# Mutating a nanobody against a Verrucomicrobiales ATPase

Target sequence: MKPIVMELELPVPRERVWQAITEPTQMREWYFGEMDDFRAEVGFETCFVVTCEGREFPHVWQVTEVVHEMRLAYGWRYEGFTGDSVVTWDLADAGAGTHLKLTHEILKPFPQDDPVFSHESCAGGWHYLLHESLQRYLAK

Starting nanobody: EVQLVESGGGLVQAGGSLRLFCAASGFSISIYLMAWLRQAPGKRREWVALITPSGSTYYADSVKDRFTISRDNAKNTVSLQMNSLKPEDTAIYFCARVVGERADLWGQGTQVTVSS

Folding the sequences together gives this model.
């Protein structure tokens, strides 16, 4: 299973990007409005449900790495579904801005009979979140 | 502005065929999972068919082998060919863009009515 890798340059300092990806009030604006709590602390677990047209996707994330303002990683699975993955955010300075690298690695396949979990769907979702949603949020 | 616009609905006899069209504007469908959903009177909206960027397709059991979803990335359109229509296929049909687990953009829908 090939990891999803997205890289982009953001015209804001690393500290601003870090806040956007670790503060739940900000994450609810561009990432998942359904999020409850989040803390960038190894071992922190958060659960939230995305519901769409009677289908429920109960997210479970558990933070596995934190290097303040440089790296955030968390496991990503769904309660009641097969599959396991890790999402990693890497931030580096790029002049006055930030180089962001997002890696989503599938460790065990998610359900293969649901196209929402397909590699193509996940890659399209990350493209929207990073190149449209996050960029729009940070440009405010 | 981003939008999806469905067309091609109408009244058709049971056993007949109909082709629905969905036109996207303000964004490219090429990287997104696209879907058709439907809502019959008094029922929840339900997934009908999904198609990945590369053209792999998935169908609800109730329409499998009768409906065919297709996409034309160059024309920025999605289609639903509906064959062997039954009265229980009567519904408003919606085209949707799927981002992650969620249909985040919808059209207004097009009515399909199948008479016995």

The target is an ATPase, or possibly one domain of it, from a Verrucomicrobiales bacterium. Residues are numbered sequentially along each chain, without an antibody numbering scheme.

One side of the site is helical, including target Pro115, Val116 and much of the stretch from Glu120 to Glu132. All three of the nanobody's binding loops, CDR1, CDR2 and CDR3, meet this surface. The other side consists of strands and loops, where CDR3 reaches target Glu34, Phe57, His59 and Tyr78, and the nanobody framework rests against target Glu53 and Arg55.

Each mutant is built on, and compared with, the best design so far, called the template. All structures and outcomes here are computed, and none has been confirmed by experiment.

## 1. P53N

P53N, in CDR2, is predicted to destabilize the complex severely. The nanobody's Pro53 lies against target Glu120, whereas the mutant cannot be placed reliably on the target. Proline restricts the backbone, so asparagine may loosen a useful loop shape. The starting design remains the template.

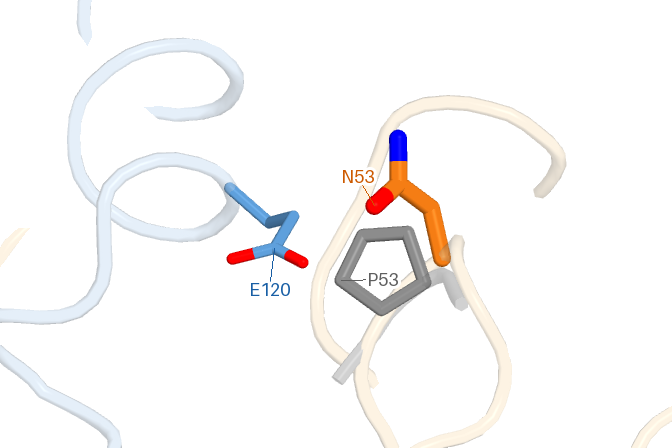
P53N beside target Glu120, with the old side chain gray, the new one orange and the target blue. These views use one predicted model apiece and draw its polar contacts as dashes; the text counts only contacts that most of the models share.

## 2. E101L

E101L, in CDR3, is predicted to impair binding greatly. The original glutamate touches target Phe57, Tyr78 and Val116 and forms hydrogen bonds with His59 and Tyr78. The mutant has no dependable modelled arrangement, but a leucine side chain cannot make either bond, which plausibly explains the loss. Glu101 stays.

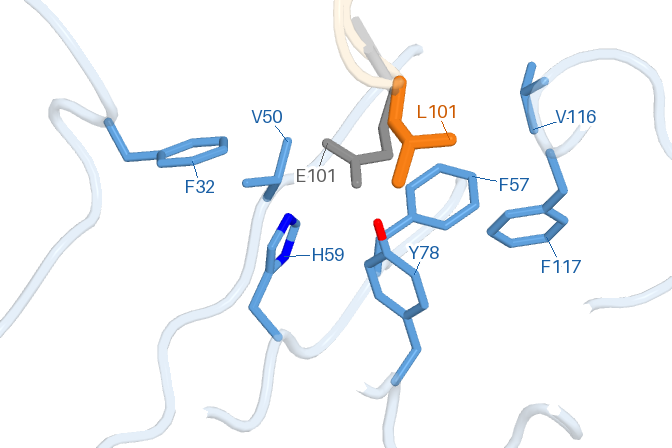
E101L among target residues including Phe57, His59, Tyr78 and Val116.

## 3. G100R

With G100R in CDR3, the nanobody is predicted to bind better. Glycine only grazes the target, while arginine reaches target Phe32, Trp76, Gly125 and Leu129. Its long side chain probably fills unused space along these largely nonpolar residues, outweighing a lost contact between nanobody Val99 and target Gly125. This mutant becomes the template.

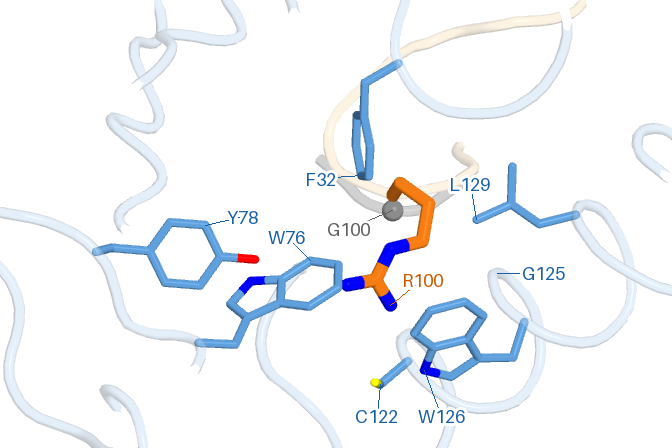
G100R among target residues including Phe32, Trp76, Gly125 and Leu129.

## 4. L50I and T52S

Together, the CDR2 mutations L50I and T52S are predicted to be harmful. Nanobody position 50 still meets target Pro115, and position 52 still makes only glancing contact. Elsewhere, nanobody Ser54 loses a backbone hydrogen bond to target Glu120, and nanobody Arg102 leaves target Cys52. The cost may therefore be indirect, and it cannot be assigned to either mutation. Neither is kept.

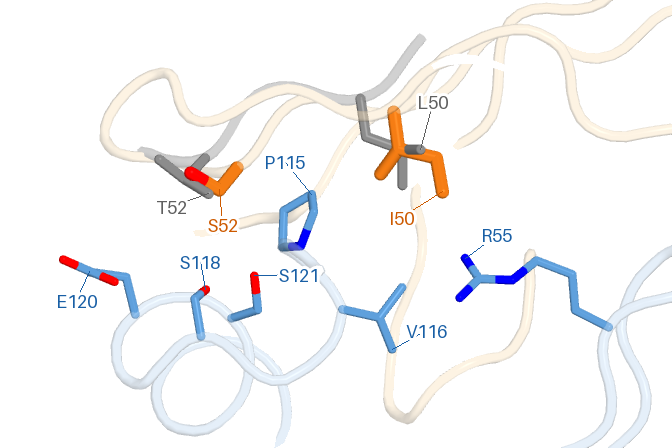
L50I and T52S near target Pro115, Ser118, Glu120 and Ser121.

## 5. L33F

The CDR1 mutant L33F is predicted to bind far worse. In the template, Leu33 fits against target Pro115, Val116 and Ser121; with phenylalanine, no convincing placement emerges. The rigid ring may be the wrong shape for this helical surface. The template is unchanged.

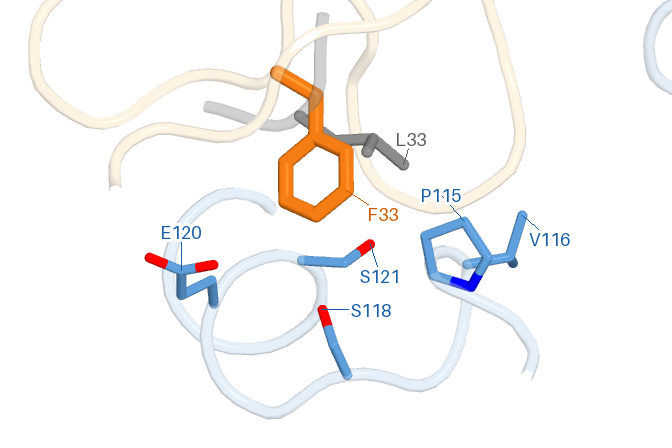
L33F near target Pro115, Val116 and Ser121.

## 6. E101Y and A103L

Pairing E101Y with A103L in CDR3 is predicted to destabilize the complex strongly. The new tyrosine adds packing against target His59 and Phe117 and keeps a hydrogen bond to target Tyr78, but the negative charge and the bond to His59 are gone. The new leucine meets target Glu53, where alanine only brushes target Cys52.

Nanobody Trp47 also loses target Arg55, while nanobody Tyr32 gains a hydrogen bond to target Glu132. Extra packing may be a poor substitute for glutamate's polar interactions, although A103L could share the blame. Both mutations are dropped.

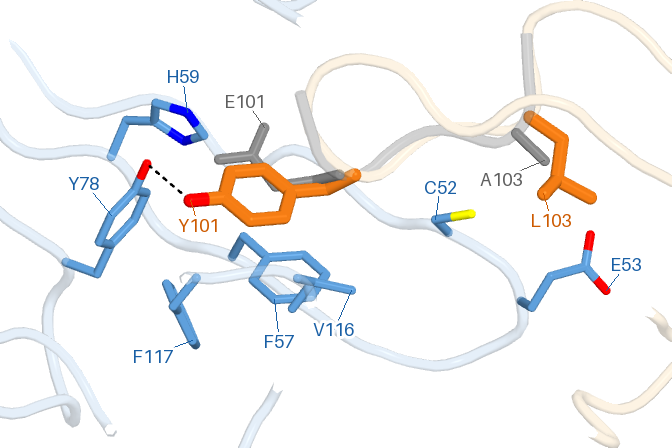
E101Y and A103L with target Cys52, Glu53, His59, Tyr78 and Phe117.

## 7. L33F and D104N

L33F in CDR1, combined with D104N in CDR3, is predicted to be very harmful. Phenylalanine trades target Val116 for Glu120, and asparagine settles against target Tyr128, which aspartate hardly reaches. New polar contacts form, including a salt bridge from nanobody Arg97 to target Glu132, but nanobody Arg100 loses target Phe32 and Leu129. Since L33F alone fares very poorly on this template, it could account for the result. The pair is discarded.

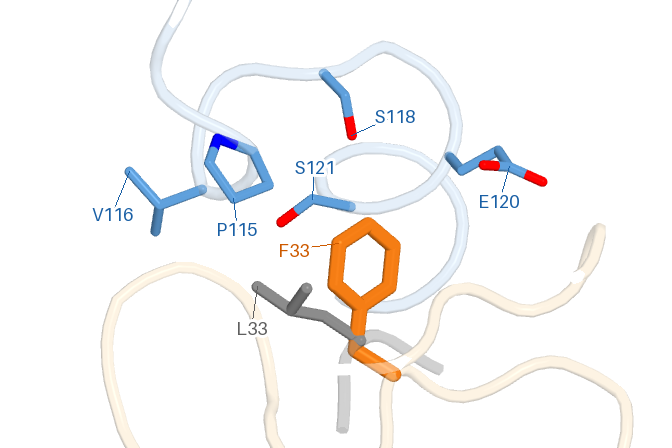
L33F with target Pro115, Val116, Glu120 and Ser121.

## 8. I31T

I31T, in CDR1, is predicted to impair binding sharply. Isoleucine rests on target His127, while the smaller, more polar threonine merely skims target Gly124. Nanobody Tyr32 and Leu33 also lose target Gly124 and Ser121, respectively, although Tyr32 gains a hydrogen bond to target Glu132. Ile31 seems to help seat the loop against the helix, and it is retained.

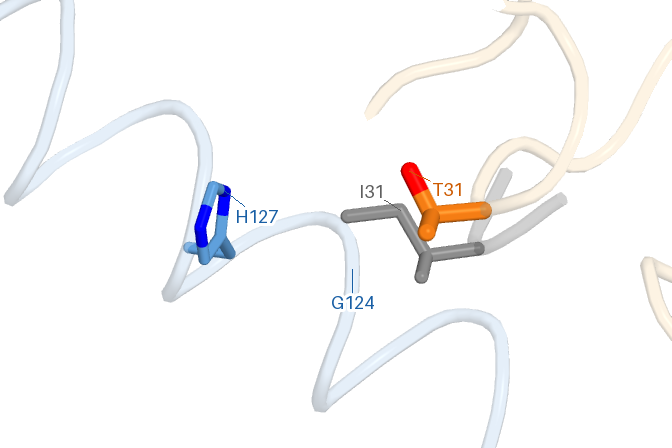
I31T beside target Gly124 and His127.

## 9. L33I

A nanobody carrying L33I in CDR1 is predicted to bind much worse. Leucine contacts target Pro115, Val116 and Ser121, but the isoleucine mutant yields no trustworthy complex. These side chains have the same size and differ in where they branch, suggesting that shape matters here beyond hydrophobicity. Leu33 stays.

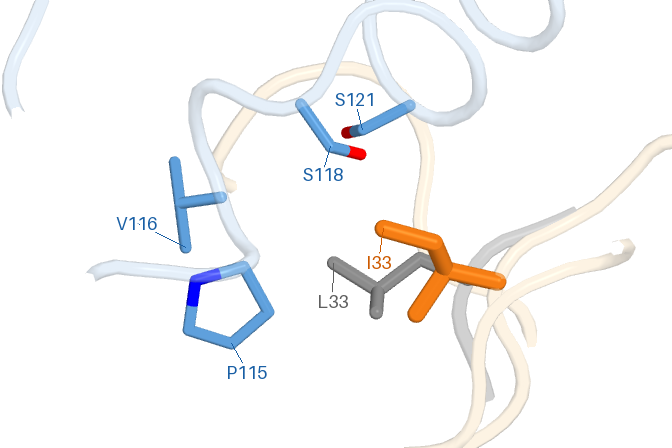
L33I near target Pro115, Val116, Ser118 and Ser121.

## 10. T52A and A103I

T52A in CDR2 and A103I in CDR3 are jointly predicted to stabilize the complex. Nanobody position 52 remains only loosely in touch with the target, while Ile103 packs against target Cys52, which alanine scarcely reaches. Nanobody Leu50 loses target Pro115, and nanobody Ser54 loses its hydrogen bonds to target Glu120. The added nonpolar contact may outweigh these losses, but neither mutation is tested alone. Both enter the template.

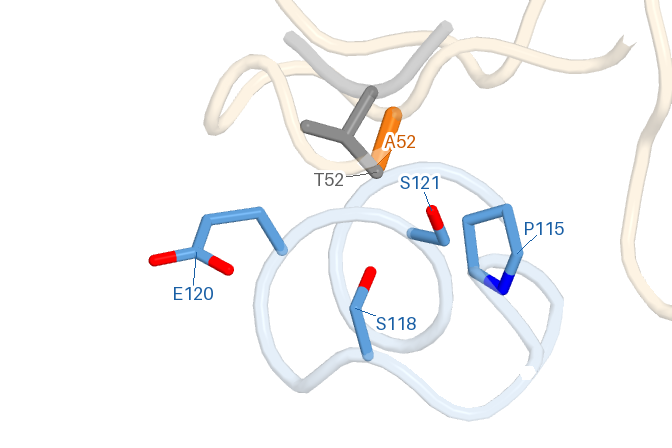
T52A near target Pro115, Ser118, Glu120 and Ser121.

## 11. I31P

In CDR1, I31P is predicted to be highly harmful. Isoleucine's packing against target His127 gives way to faint contacts with target Glu120, Gly124 and His127. Like threonine, proline probably lacks the nonpolar reach to cover the histidine ring, and it may also distort the loop. The template keeps Ile31.

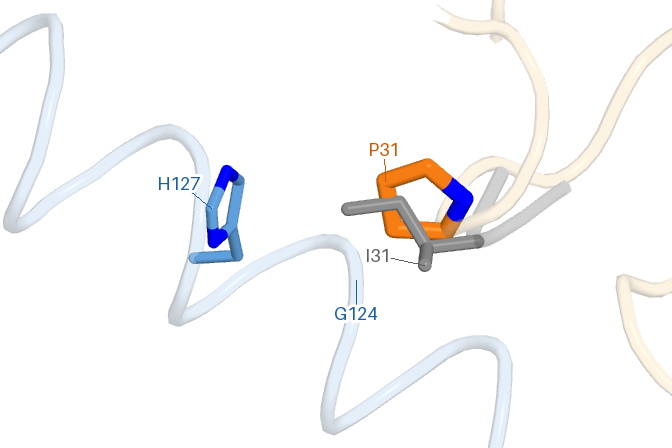
I31P beside target Gly124 and His127.

## 12. L33F

On the current template, L33F is predicted to destabilize the complex greatly. The ring meets target Glu120 and Ser121 in place of leucine's nonpolar partners, Pro115 and Val116. CDR2 regains some contacts, but framework Arg45 loses its packing against target Glu53, and framework Trp47 loses a hydrogen bond to the backbone of target Cys52. A local misfit may thus shift the whole nanobody. Leucine is retained.

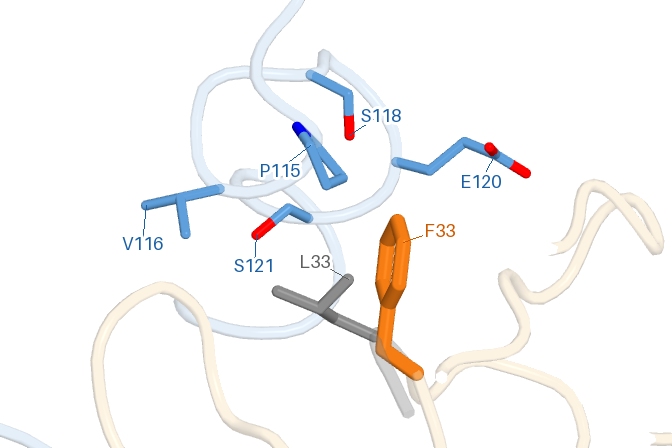
L33F alongside target Pro115, Val116, Glu120 and Ser121.

## 13. D104I

The CDR3 mutation D104I is predicted to impair binding. Isoleucine lies against target Tyr128, which aspartate only grazes, and nanobody Tyr32 and Arg97 gain polar contacts with target Glu132. However, nanobody Arg100 loses target Gly125 and Leu129, so the gains may come at the expense of more valuable packing. The template stands.

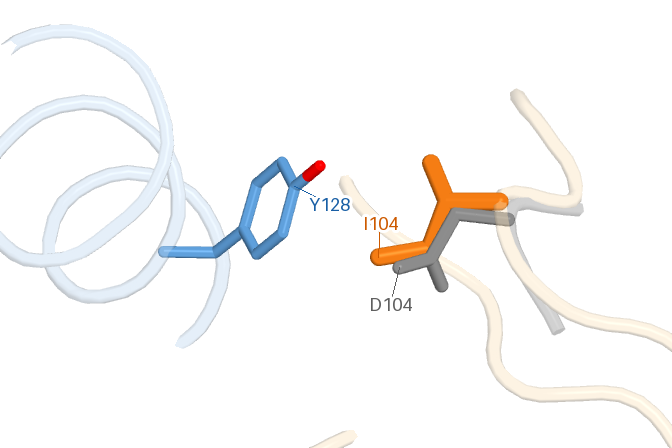
D104I beside target Tyr128.

## 14. R100K and E101I

The CDR3 double mutant with R100K and E101I is predicted to bind far worse. Lysine keeps most of arginine's partners, exchanging target Trp76 for Trp126. Isoleucine touches target Val50, Phe57 and Tyr78 but lacks glutamate's hydrogen bonds to His59 and Tyr78. The earlier mutants at position 101 make these bonds the likelier cause, though lysine may contribute. Neither mutation carries forward.

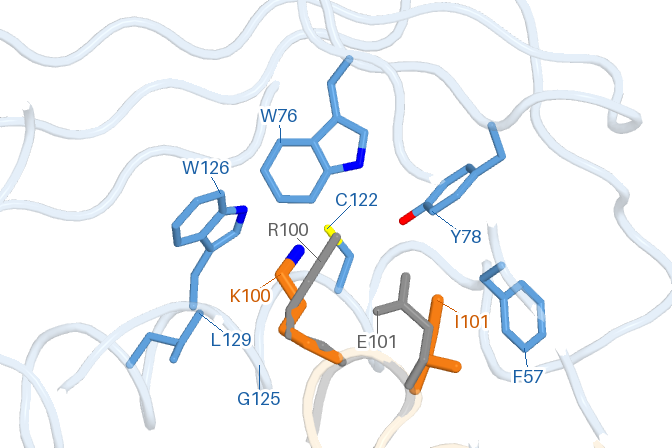
R100K and E101I among target Phe57, Trp76, Tyr78, Trp126 and Leu129.

## 15. V99N

V99N, in CDR3, is predicted to destabilize the complex severely. Asparagine keeps valine's contact with target Tyr128 and adds Gly125. Next door, though, nanobody Arg100 leaves target Trp76, Gly125 and Leu129 for Cys122. Valine may help orient that arginine, and burying a polar amide may carry its own cost. Val99 remains.

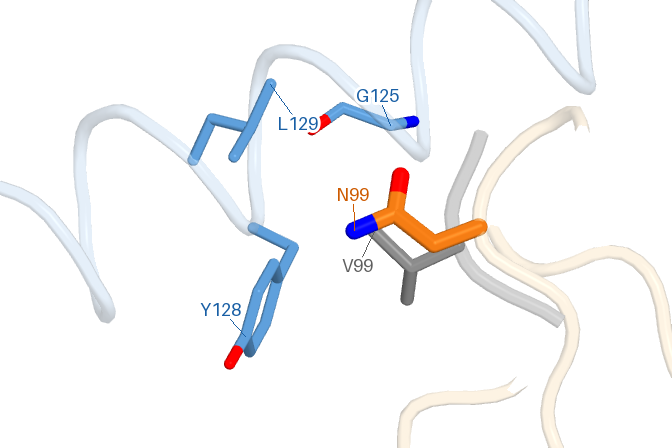
V99N near target Gly125, Tyr128 and Leu129.

## 16. D104N

By itself, D104N in CDR3 is predicted to improve binding. Aspartate and asparagine both make only marginal contact with target Tyr128, so the contacts do not explain the gain. Removing a negative charge while keeping a small polar side chain might suit a site with several glutamates. The mutation joins the template, showing that a harmful pair, as in mutant 7, can include a change that is useful in another setting.

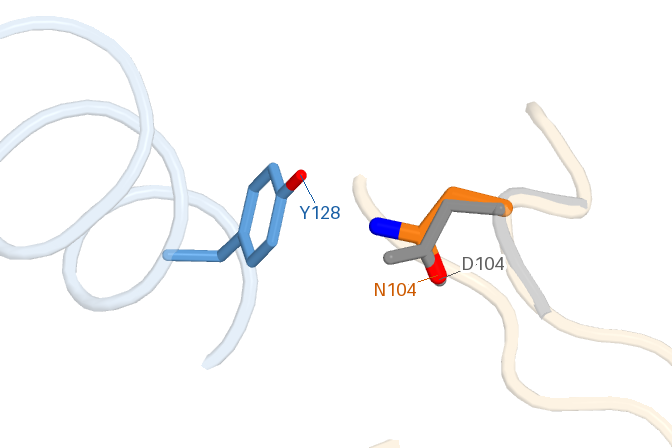
D104N beside target Tyr128.

## 17. Y32S

Y32S, in CDR1, is predicted to be harmful. Tyrosine covers target Gly124 and Tyr128, whereas serine makes no consistent target contact, and nanobody Ile31 also loses Gly124. Glycine leaves an open patch on a helix, which a broad ring probably covers better than a short side chain. Tyr32 is kept.

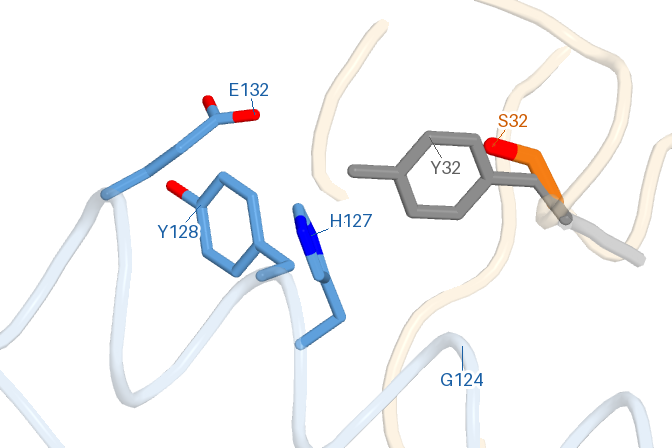
Y32S near target Gly124, His127, Tyr128 and Glu132.

## The final design

The best design is mutant 16, which carries T52A, G100R, A103I and D104N. It is predicted to bind far better than the starting nanobody, and its interface is modelled with confidence.

Final sequence: EVQLVESGGGLVQAGGSLRLFCAASGFSISIYLMAWLRQAPGKRREWVALIAPSGSTYYADSVKDRFTISRDNAKNTVSLQMNSLKPEDTAIYFCARVVRERINLWGQGTQVTVSS

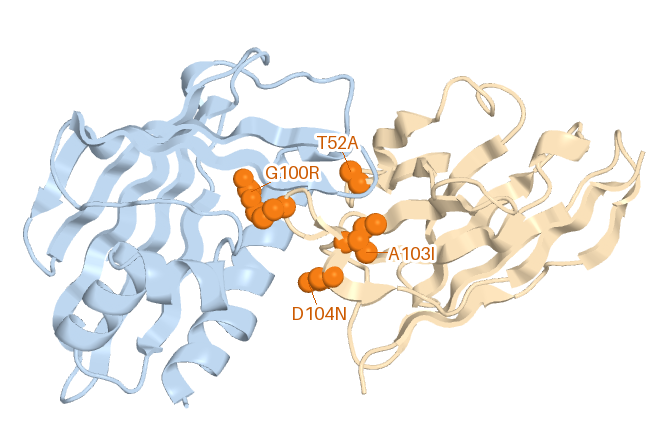
The final complex, with the target pale blue, the nanobody pale orange and the mutated side chains as orange spheres.

## What this target wants from a binder

In CDR3, the predictions favor glutamate at 101, hydrogen bonded to target His59 and Tyr78, and a long arginine at 100, reaching target Trp76, Gly125 and Leu129. Around them, they favor nonpolar Val99 and neutral, polar Asn104. Ile103, against target Cys52, is supported only in combination with Ala52 in CDR2.

Along the helical surface, the predictions favor closely fitting nonpolar or aromatic side chains: Ile31 on target His127, Tyr32 over target Gly124 and Tyr128, Leu33 against target Pro115 and Val116, and Pro53 beside target Glu120. Framework Leu37, Arg45, Trp47 and Trp106 surround target Glu53, with Arg45 supplying a salt bridge, although no mutant tests them.

The predictions argue against replacing Glu101 with a hydrophobic residue, reshaping Leu33, shrinking Ile31 or Tyr32, and displacing Arg100. Added contacts alone are a poor guide, since new bonds to target Glu132 appear repeatedly in mutants predicted to bind worse.